Fitting a nanobody to an insect TPR domain protein

The target was an IFT80/172/WDR35 TPR domain-containing protein from Neoptera, a group of winged insects, and the sequence may cover just one of its domains. The site lay across several helices and mixed hydrophobic, polar and charged side chains.

Target sequence: MAPSRWDDALRLCRLVKDSTLWACLAAMATHVKDLTTAEEAYAAISETDKVAYIQHIKEIPLHTAQLAEMALLGGNVQDAESTLLQNGLVFRSIIINLNLHNWNRALELAIKHKTHVDTVLFFRKKYLDTFDKPETNHKFLQFKDEVEVNAEKIAHKIDMEYQRELQNG

Starting nanobody, 119 residues: QVQLVESGGGLVQAGGSLRLSCAASGSISSLNVMGWYRQAPGKQRELVATIANRGSTYYADSVKGRFTISRDNAKNTVYLQMNSLKPEDTAVYYCRHFDILLPGARPYWGQGTQVTVSS

The predicted pose of the binder on its target:
């Protein structure tokens, strides 16, 4: 949609104050990755969680990571992952799969890129422990005894990944 | 939300010592990394030292042996003992808190405290 049409759509939504129009605008703005418009539209219909999520996205220093998160907000998981991997953002590609509980995919990416296998195992175990469930996934069992999982080391590794983004943004 | 309040900065002569404190309040998780970053005029913010909940630490090479980070989990407070200070340590020192239990979670920053080391 052309920029002037976004402004007109915003003015109409503010004037009419119809929650259905605001919801439509929010969906369209999210699809085209317009953070400012999406934030206002979701705020207008009291979608507090989505507003907080967009505010989080605005703080991401790397534009490519922002685009991937907007794709996730719009439900486009494969687009998000492809965007990250094509731009060398392997850590974030693993993180989005951990957040979505795509355990096999997160492990596959960690093994393929030789990074964060311990991180994936850590979050998998934490998830299963929350539900008091044993590990039954064959791939995870295979790596359980081969890879040391140290929560303190993992905490520092994750912190360092986000520090690198801050420096490169 | 997490709020961070730094204290302990000031003016000190080269070779001297300072101790910085950072008190965290709000929604503090059971697994986080806290630490100190610094930014000198015209330079990028850089890591100084970090500490995880159970005391595991990490130091920048430039401060190893001179700075010691510690934490008091009962008070949600992190300390940076800075010894053998040099003029190049002059910077605004920022406290940082990062909750690692939520992948993609954002860090929180304090407002900063000025450390000035005169020659």

Residues are numbered sequentially along each chain, not by an antibody scheme. All structures and binding effects here were predicted by computer, not measured in a lab. Each trial was built on and compared with the best design so far, called the template. Edits always refer to the nanobody.

Trial 1 was N53T, in CDR2, where Asn53 only grazed the target's Glu152. Computed binding went up, and the edit entered the template. Thr53 hydrogen bonded to Glu152 through its backbone, so the branched side chain may have helped by settling the loop in a suitable shape.

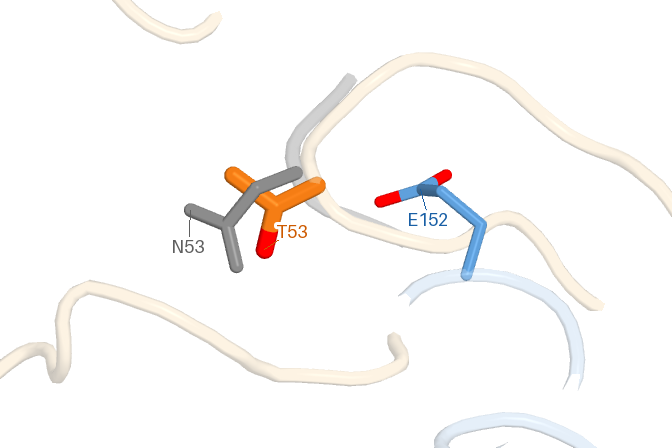
N53T beside the target's Glu152, with the old side chain in gray, the new one in orange and target residues in blue. Dashes in these pictures mark polar contacts in a single prediction; only those that persist from model to model count as bonds in the text.

Trial 2 made A105I in CDR3. Ala105 had lightly touched the target's His56 and Tyr162. The edit was predicted to weaken binding and was dropped. Ile105 packed against Tyr162 and formed a backbone hydrogen bond with it, so the contacts did not explain the loss.

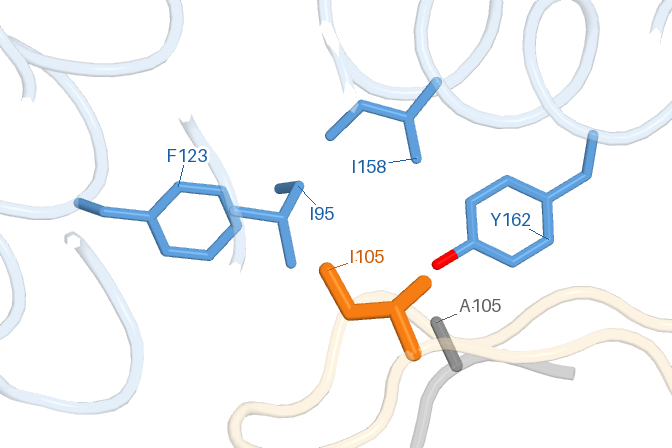
A105I among the target's Ile95, Phe123, Ile158 and Tyr162.

Trial 3 combined T57L + A105T + R106Y. Thr57 brushed the target's His156, Ala105 brushed its His56 and Tyr162, and Arg106 formed a salt bridge with its Glu59. Predicted binding was reduced, and the template stood. Tyr106 rested on His56, but a neutral ring could not replace the charge pair. The binder's Thr53 and Ser56 each lost a hydrogen bond too, and these losses probably outweighed new packing by its Ile100 and Pro107.

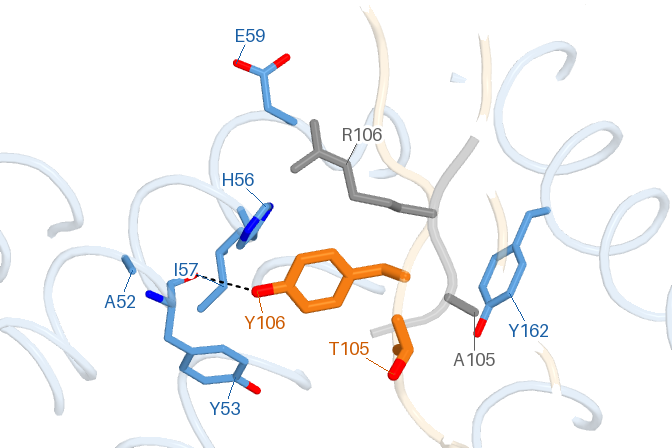
R106Y and A105T near the target's His56, Glu59 and Tyr162.

Trial 4 tested A52K + R54K + I100L + R106N. Ala52 and Arg54 lay against the target's Glu152, with Ala52 also on its His156. Ile100 packed on the target's Ala155 and Ile158, and Arg106 paired with its Glu59. Computed binding went down sharply, leaving no reliable model of the complex, and the edits were discarded. Crowding at position 52 and removal of the charge at 106 were both plausible causes.

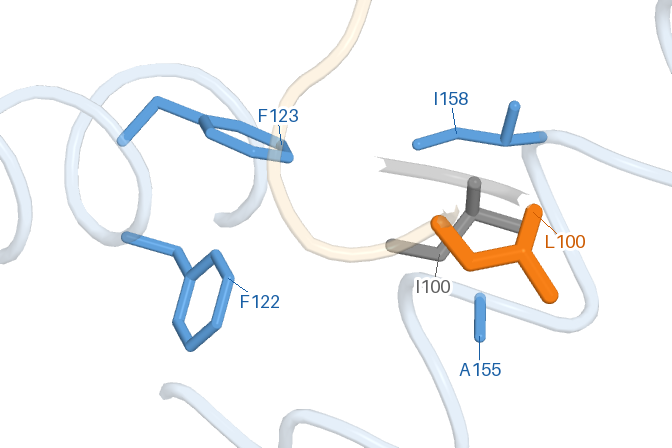
I100L with the target's Phe122, Phe123, Ala155 and Ile158.

Trial 5 brought Y58I + F98L + G104F. Tyr58 lay on the target's Met160, Phe98 covered its Ile158, Asp159 and Tyr162, and Gly104 had no lasting contact. This variant was expected to be a stronger binder and became the template. Ile58 now packed on the target's His156, the binder's Leu98 kept the partners of the ring it replaced, and Phe104 found no consistent partner. Smaller hydrophobic side chains at 58 and 98 may have fitted the helix better, though no edit could be credited alone.

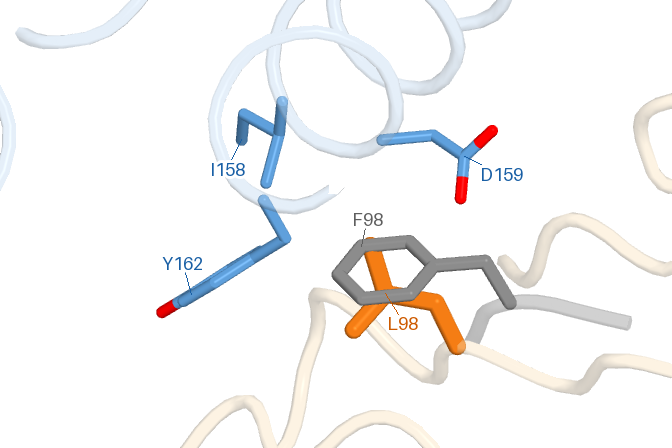
F98L against the target's Ile158, Asp159 and Tyr162.

In trial 6 the edits were L31E + R96K + L101A. Leu31, in CDR1, touched the target's Phe122 and Ala155, Arg96 formed a salt bridge with its Asp159, and Leu101 leaned on its Lys126. Predicted binding was essentially unchanged, so the template stayed. Lys96 preserved the salt bridge, while Glu31 made a new one with Lys126 and Ala101 kept only a faint touch. The added charge pair may have offset the lost hydrophobic packing.

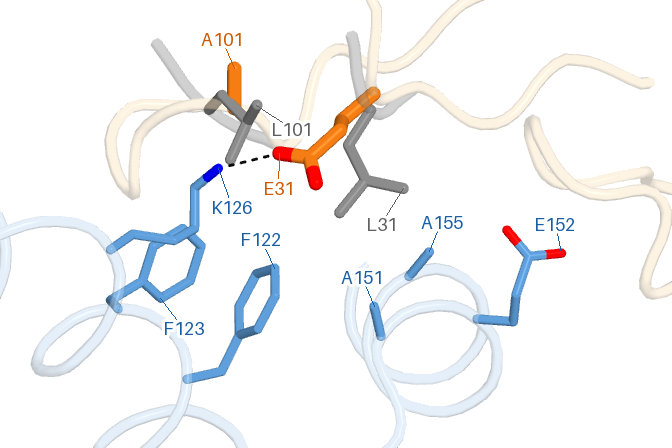
L31E and L101A near the target's Phe122, Phe123, Lys126 and Ala155.

Trial 7 applied T50G + I51A + L98V + F104Y. Thr50 and Ile51 skimmed the target's His156, and Thr50 its Asp159 as well. The binder's Leu98 packed on the target's Ile158, Asp159 and Tyr162, while Phe104 had no regular contact. The set was predicted to weaken binding greatly and was rejected. No dependable pose emerged. Trimming positions 50 and 51 may have loosened the strand supporting CDR2, and valine may have been a poor shape for position 98.

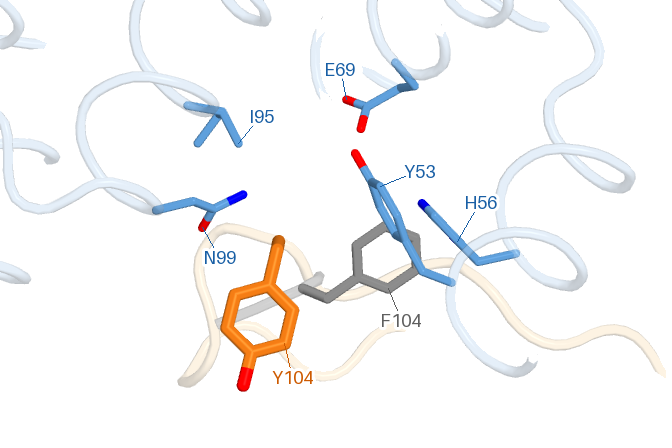
F104Y with the target's Tyr53, His56, Ile95 and Asn99.

Trial 8 was V33Q + A52Q + R106N. Val33 sat on the target's Ala155, His156 and Asp159, Ala52 on its Glu152 and His156, and Arg106 engaged its His56 and Glu59. Predicted binding was severely reduced, and nothing was kept. With the complex too uncertain to read, one inference was that long, polar glutamines did not fit where small side chains had met the helix. Asparagine also removed the charge facing Glu59.

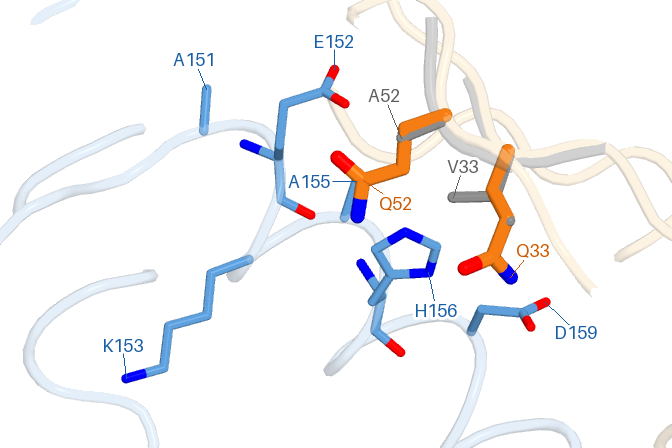
A52Q and V33Q near the target's Glu152, Ala155, His156 and Asp159, with the variant laid onto the earlier design's pose.

Trial 9 joined S29A + L31I + R54L + A105I. Ser29 had no stable contact, Leu31 touched the target's Phe122 and Ala155, and Arg54 met its Glu152 through packing and a backbone hydrogen bond. By now Ala105 had both kinds of contact with the target's Tyr162. Predicted binding was improved, and all four edits joined the template.

Ala29 stayed clear of the target, Ile31 remained on Phe122, and Leu54 kept both contacts with Glu152. Ile105 retained its hold on Tyr162 and also reached the target's Phe123 and Ile158, a hydrophobic patch suited to isoleucine. Since A105I alone had lowered predicted binding in trial 2, either the altered CDR3 around it made it useful or the accompanying edits supplied the gain.

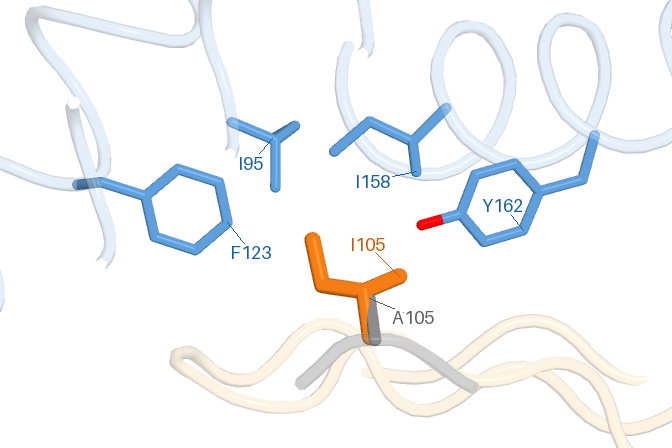
A105I with the target's Ile95, Phe123, Ile158 and Tyr162.

Trial 10 changed one residue, P103T. Pro103 had packed against the target's Asn99. Computed binding went down, and proline stayed. Thr103 scarcely reached Asn99, and the binder's Leu102 came off the target's Leu98, although Phe104 picked up the target's Tyr53. Proline's rigid ring probably helped hold the tip of CDR3 in place.

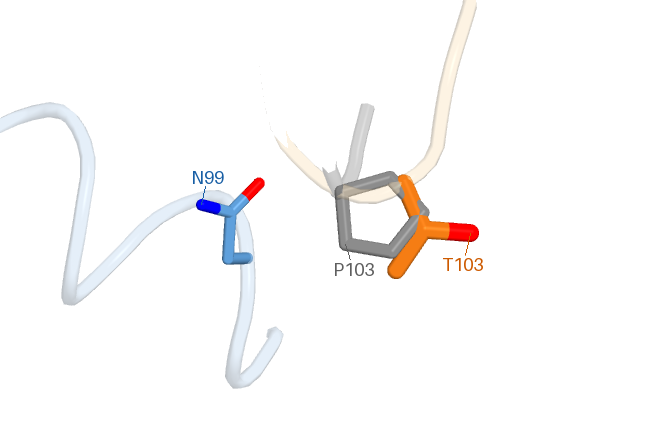
P103T beside the target's Asn99.

Trial 11 tried I51V + A52E + L98I + P103V. Ile51 grazed the target's His156, Ala52 packed on its Glu152 and His156, the binder's Leu98 lay on the target's Ile158, Asp159 and Tyr162, and Pro103 met its Asn99. The result was expected to be a much weaker binder, had no trustworthy pose and was set aside. Glu52 would have put a larger, negative side chain next to Glu152, and losing the proline may have added to the damage.

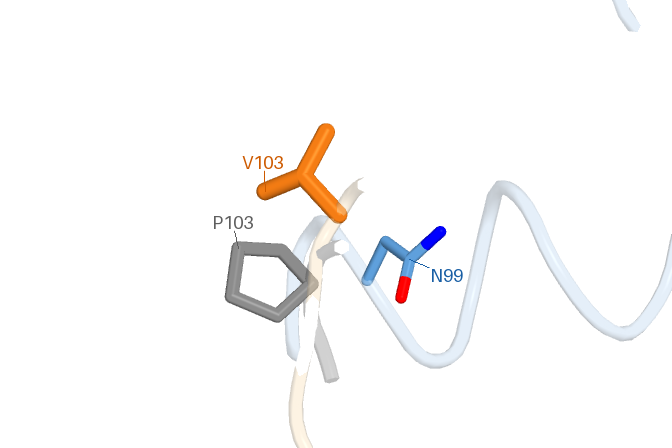
P103V next to the target's Asn99.

Trial 12 was S30D, at a CDR1 position with no lasting target contact. Computed binding hardly moved, and the template kept serine. Asp30 found no partner either, which likely explained why the added charge mattered so little.

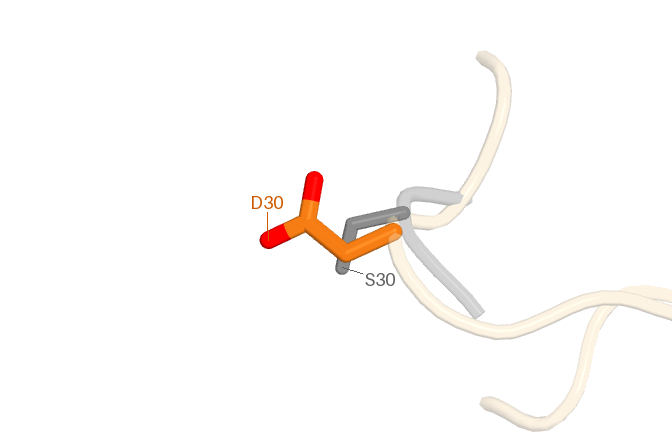
S30D, with no target residue close enough to be drawn.

Trial 13 made T50S + A52P + R96K. Thr50 lightly touched the target's His156 and Asp159, Ala52 packed on its Glu152 and His156, and Arg96 paired with its Asp159. Computed binding went down steeply, no convincing complex formed, and the edits were abandoned. Lys96 had been tolerated in trial 6, which shifted suspicion to CDR2. Proline at 52 may have distorted the loop whose backbone bonded to Glu152.

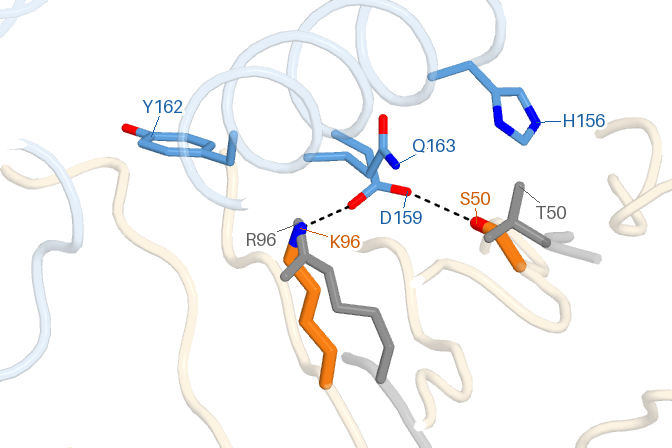
R96K and T50S near the target's His156, Asp159, Tyr162 and Gln163.

Trial 14 combined A52E + T57Y + L102F + I105G. Ala52 again faced the target's Glu152 and His156, and Thr57 brushed the latter. Leu102 packed on the target's Leu98 and Phe123, and Ile105 on its Phe123, Ile158 and Tyr162. Predicted binding was greatly reduced, so the template held. The pose was unreliable, but glutamate at 52 again risked crowding and repulsion, while glycine at 105 would have left the hydrophobic patch less covered.

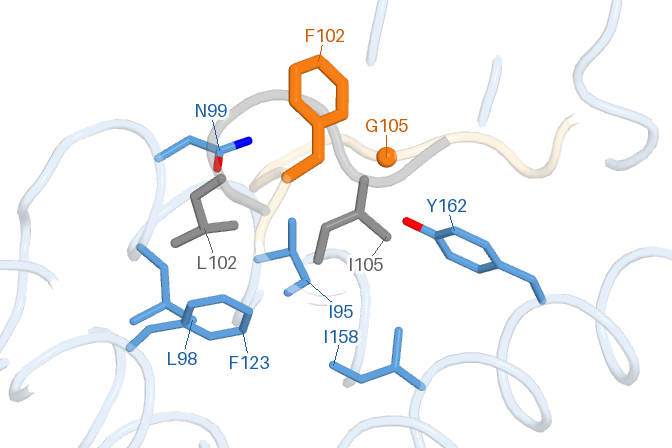
L102F and I105G near the target's Leu98, Phe123, Ile158 and Tyr162, with the variant laid onto the earlier design's pose.

Trial 15 introduced S56N + I58S + L102K + R106Q. The binder's Ser56 hydrogen bonded to the target's Glu152 and His156, and Ile58 packed on that histidine. Leu102 lay on the target's Leu98 and Phe123, and Arg106 held its His56 and Glu59. These edits were predicted to weaken binding drastically and were not kept. No clear pose remained. Making two hydrophobic contacts polar while removing a salt bridge probably cost too much at once.

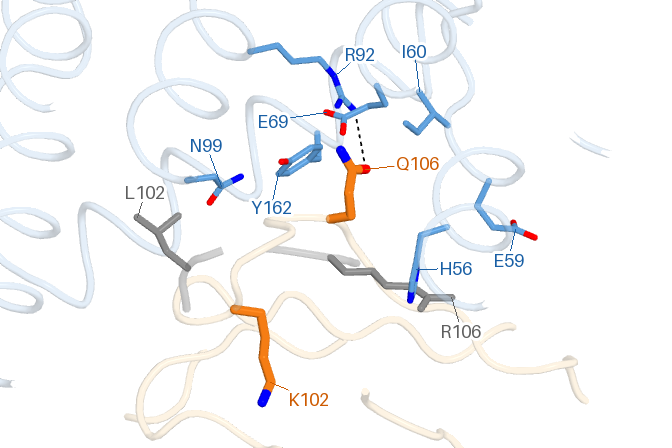
R106Q and L102K with the target's His56, Glu59 and Asn99.

Trial 16 was I31D + L54A + S56A. Ile31 packed on the target's Phe122. Leu54 and Ser56 both packed on its Glu152 and made backbone hydrogen bonds to it, and the serine's hydroxyl bonded to the target's Glu152 and His156. Predicted binding stayed about level, and the template was retained. Asp31 paired with the target's Lys126, as Glu31 had. Both alanines kept the backbone bonds and packing, suggesting that this turn relied more on its main chain than its side chains.

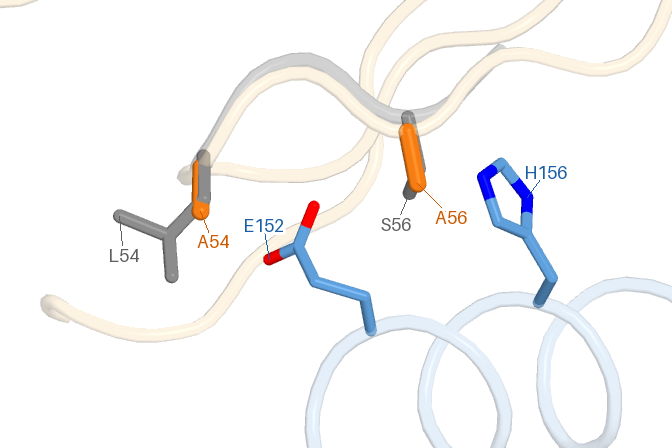
S56A and L54A against the target's Glu152 and His156.

Trial 17 tested L54R + G55A + T57N + P107N. Leu54 and Gly55 made backbone hydrogen bonds to the target's Glu152, Thr57 skimmed its His156, and Pro107 packed on its Tyr162. The variant was expected to be a weaker binder and was dropped. Arg54 kept the contacts with Glu152, but Ala55 lost its bond and Asn107 left Tyr162. The binder's Ile105 lost its backbone bond to Tyr162, and framework contacts with the target's Leu166 and Gln167 faded. Glycine at 55 and proline at 107 may each have supported a loop shape that the replacements could not.

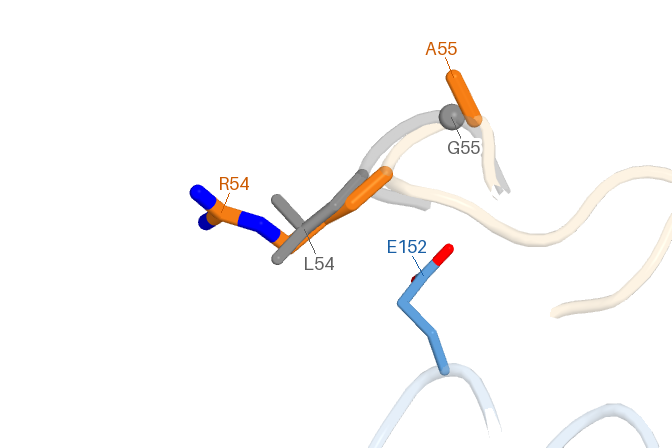
L54R and G55A beside the target's Glu152.

The best design overall came from trial 9 and carried S29A + L31I + N53T + R54L + Y58I + F98L + G104F + A105I. It was expected to be a much stronger binder than the starting nanobody, and its interface was predicted with confidence.

Final sequence: QVQLVESGGGLVQAGGSLRLSCAASGSIASINVMGWYRQAPGKQRELVATIATLGSTIYADSVKGRFTISRDNAKNTVYLQMNSLKPEDTAVYYCRHLDILLPFIRPYWGQGTQVTVSS

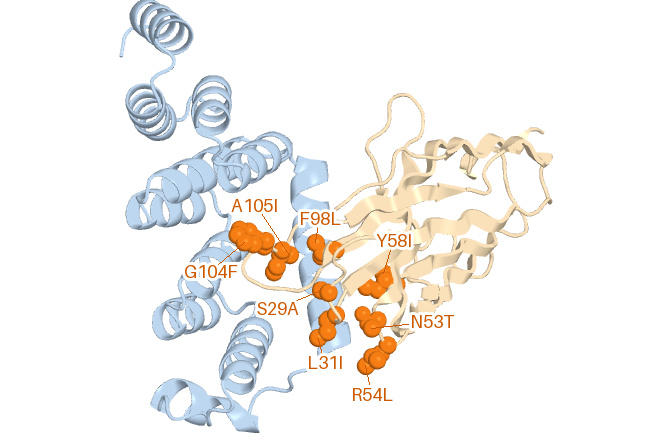
The whole final complex, with the target in pale blue, the binder in pale orange and side chains that differ from the start as orange spheres.

The predictions favored a compact CDR2 with its backbone against the target's Glu152 and His156: alanine at 52, threonine at 53 and glycine at 55, with more freedom at 54. They favored hydrophobic CDR3 side chains at 98, 100, 102 and 105 over the patch formed by the target's Phe123, Ile158 and Tyr162, though isoleucine at 105 depended on context. Prolines at 103 and 107 accompanied this packing, and the framework's Arg45 and Trp109 covered the target's Leu166. Positive charges at 96 and 106 matched the target's Asp159 and Glu59, while position 31 could either pack on its Phe122 or offer an acid to its Lys126.

The changes to avoid were larger residues or proline at 52, loss of Arg106 or Pro103, and β-branched residues at 98. Every variant carrying one had lower predicted binding, although only P103T was tested alone.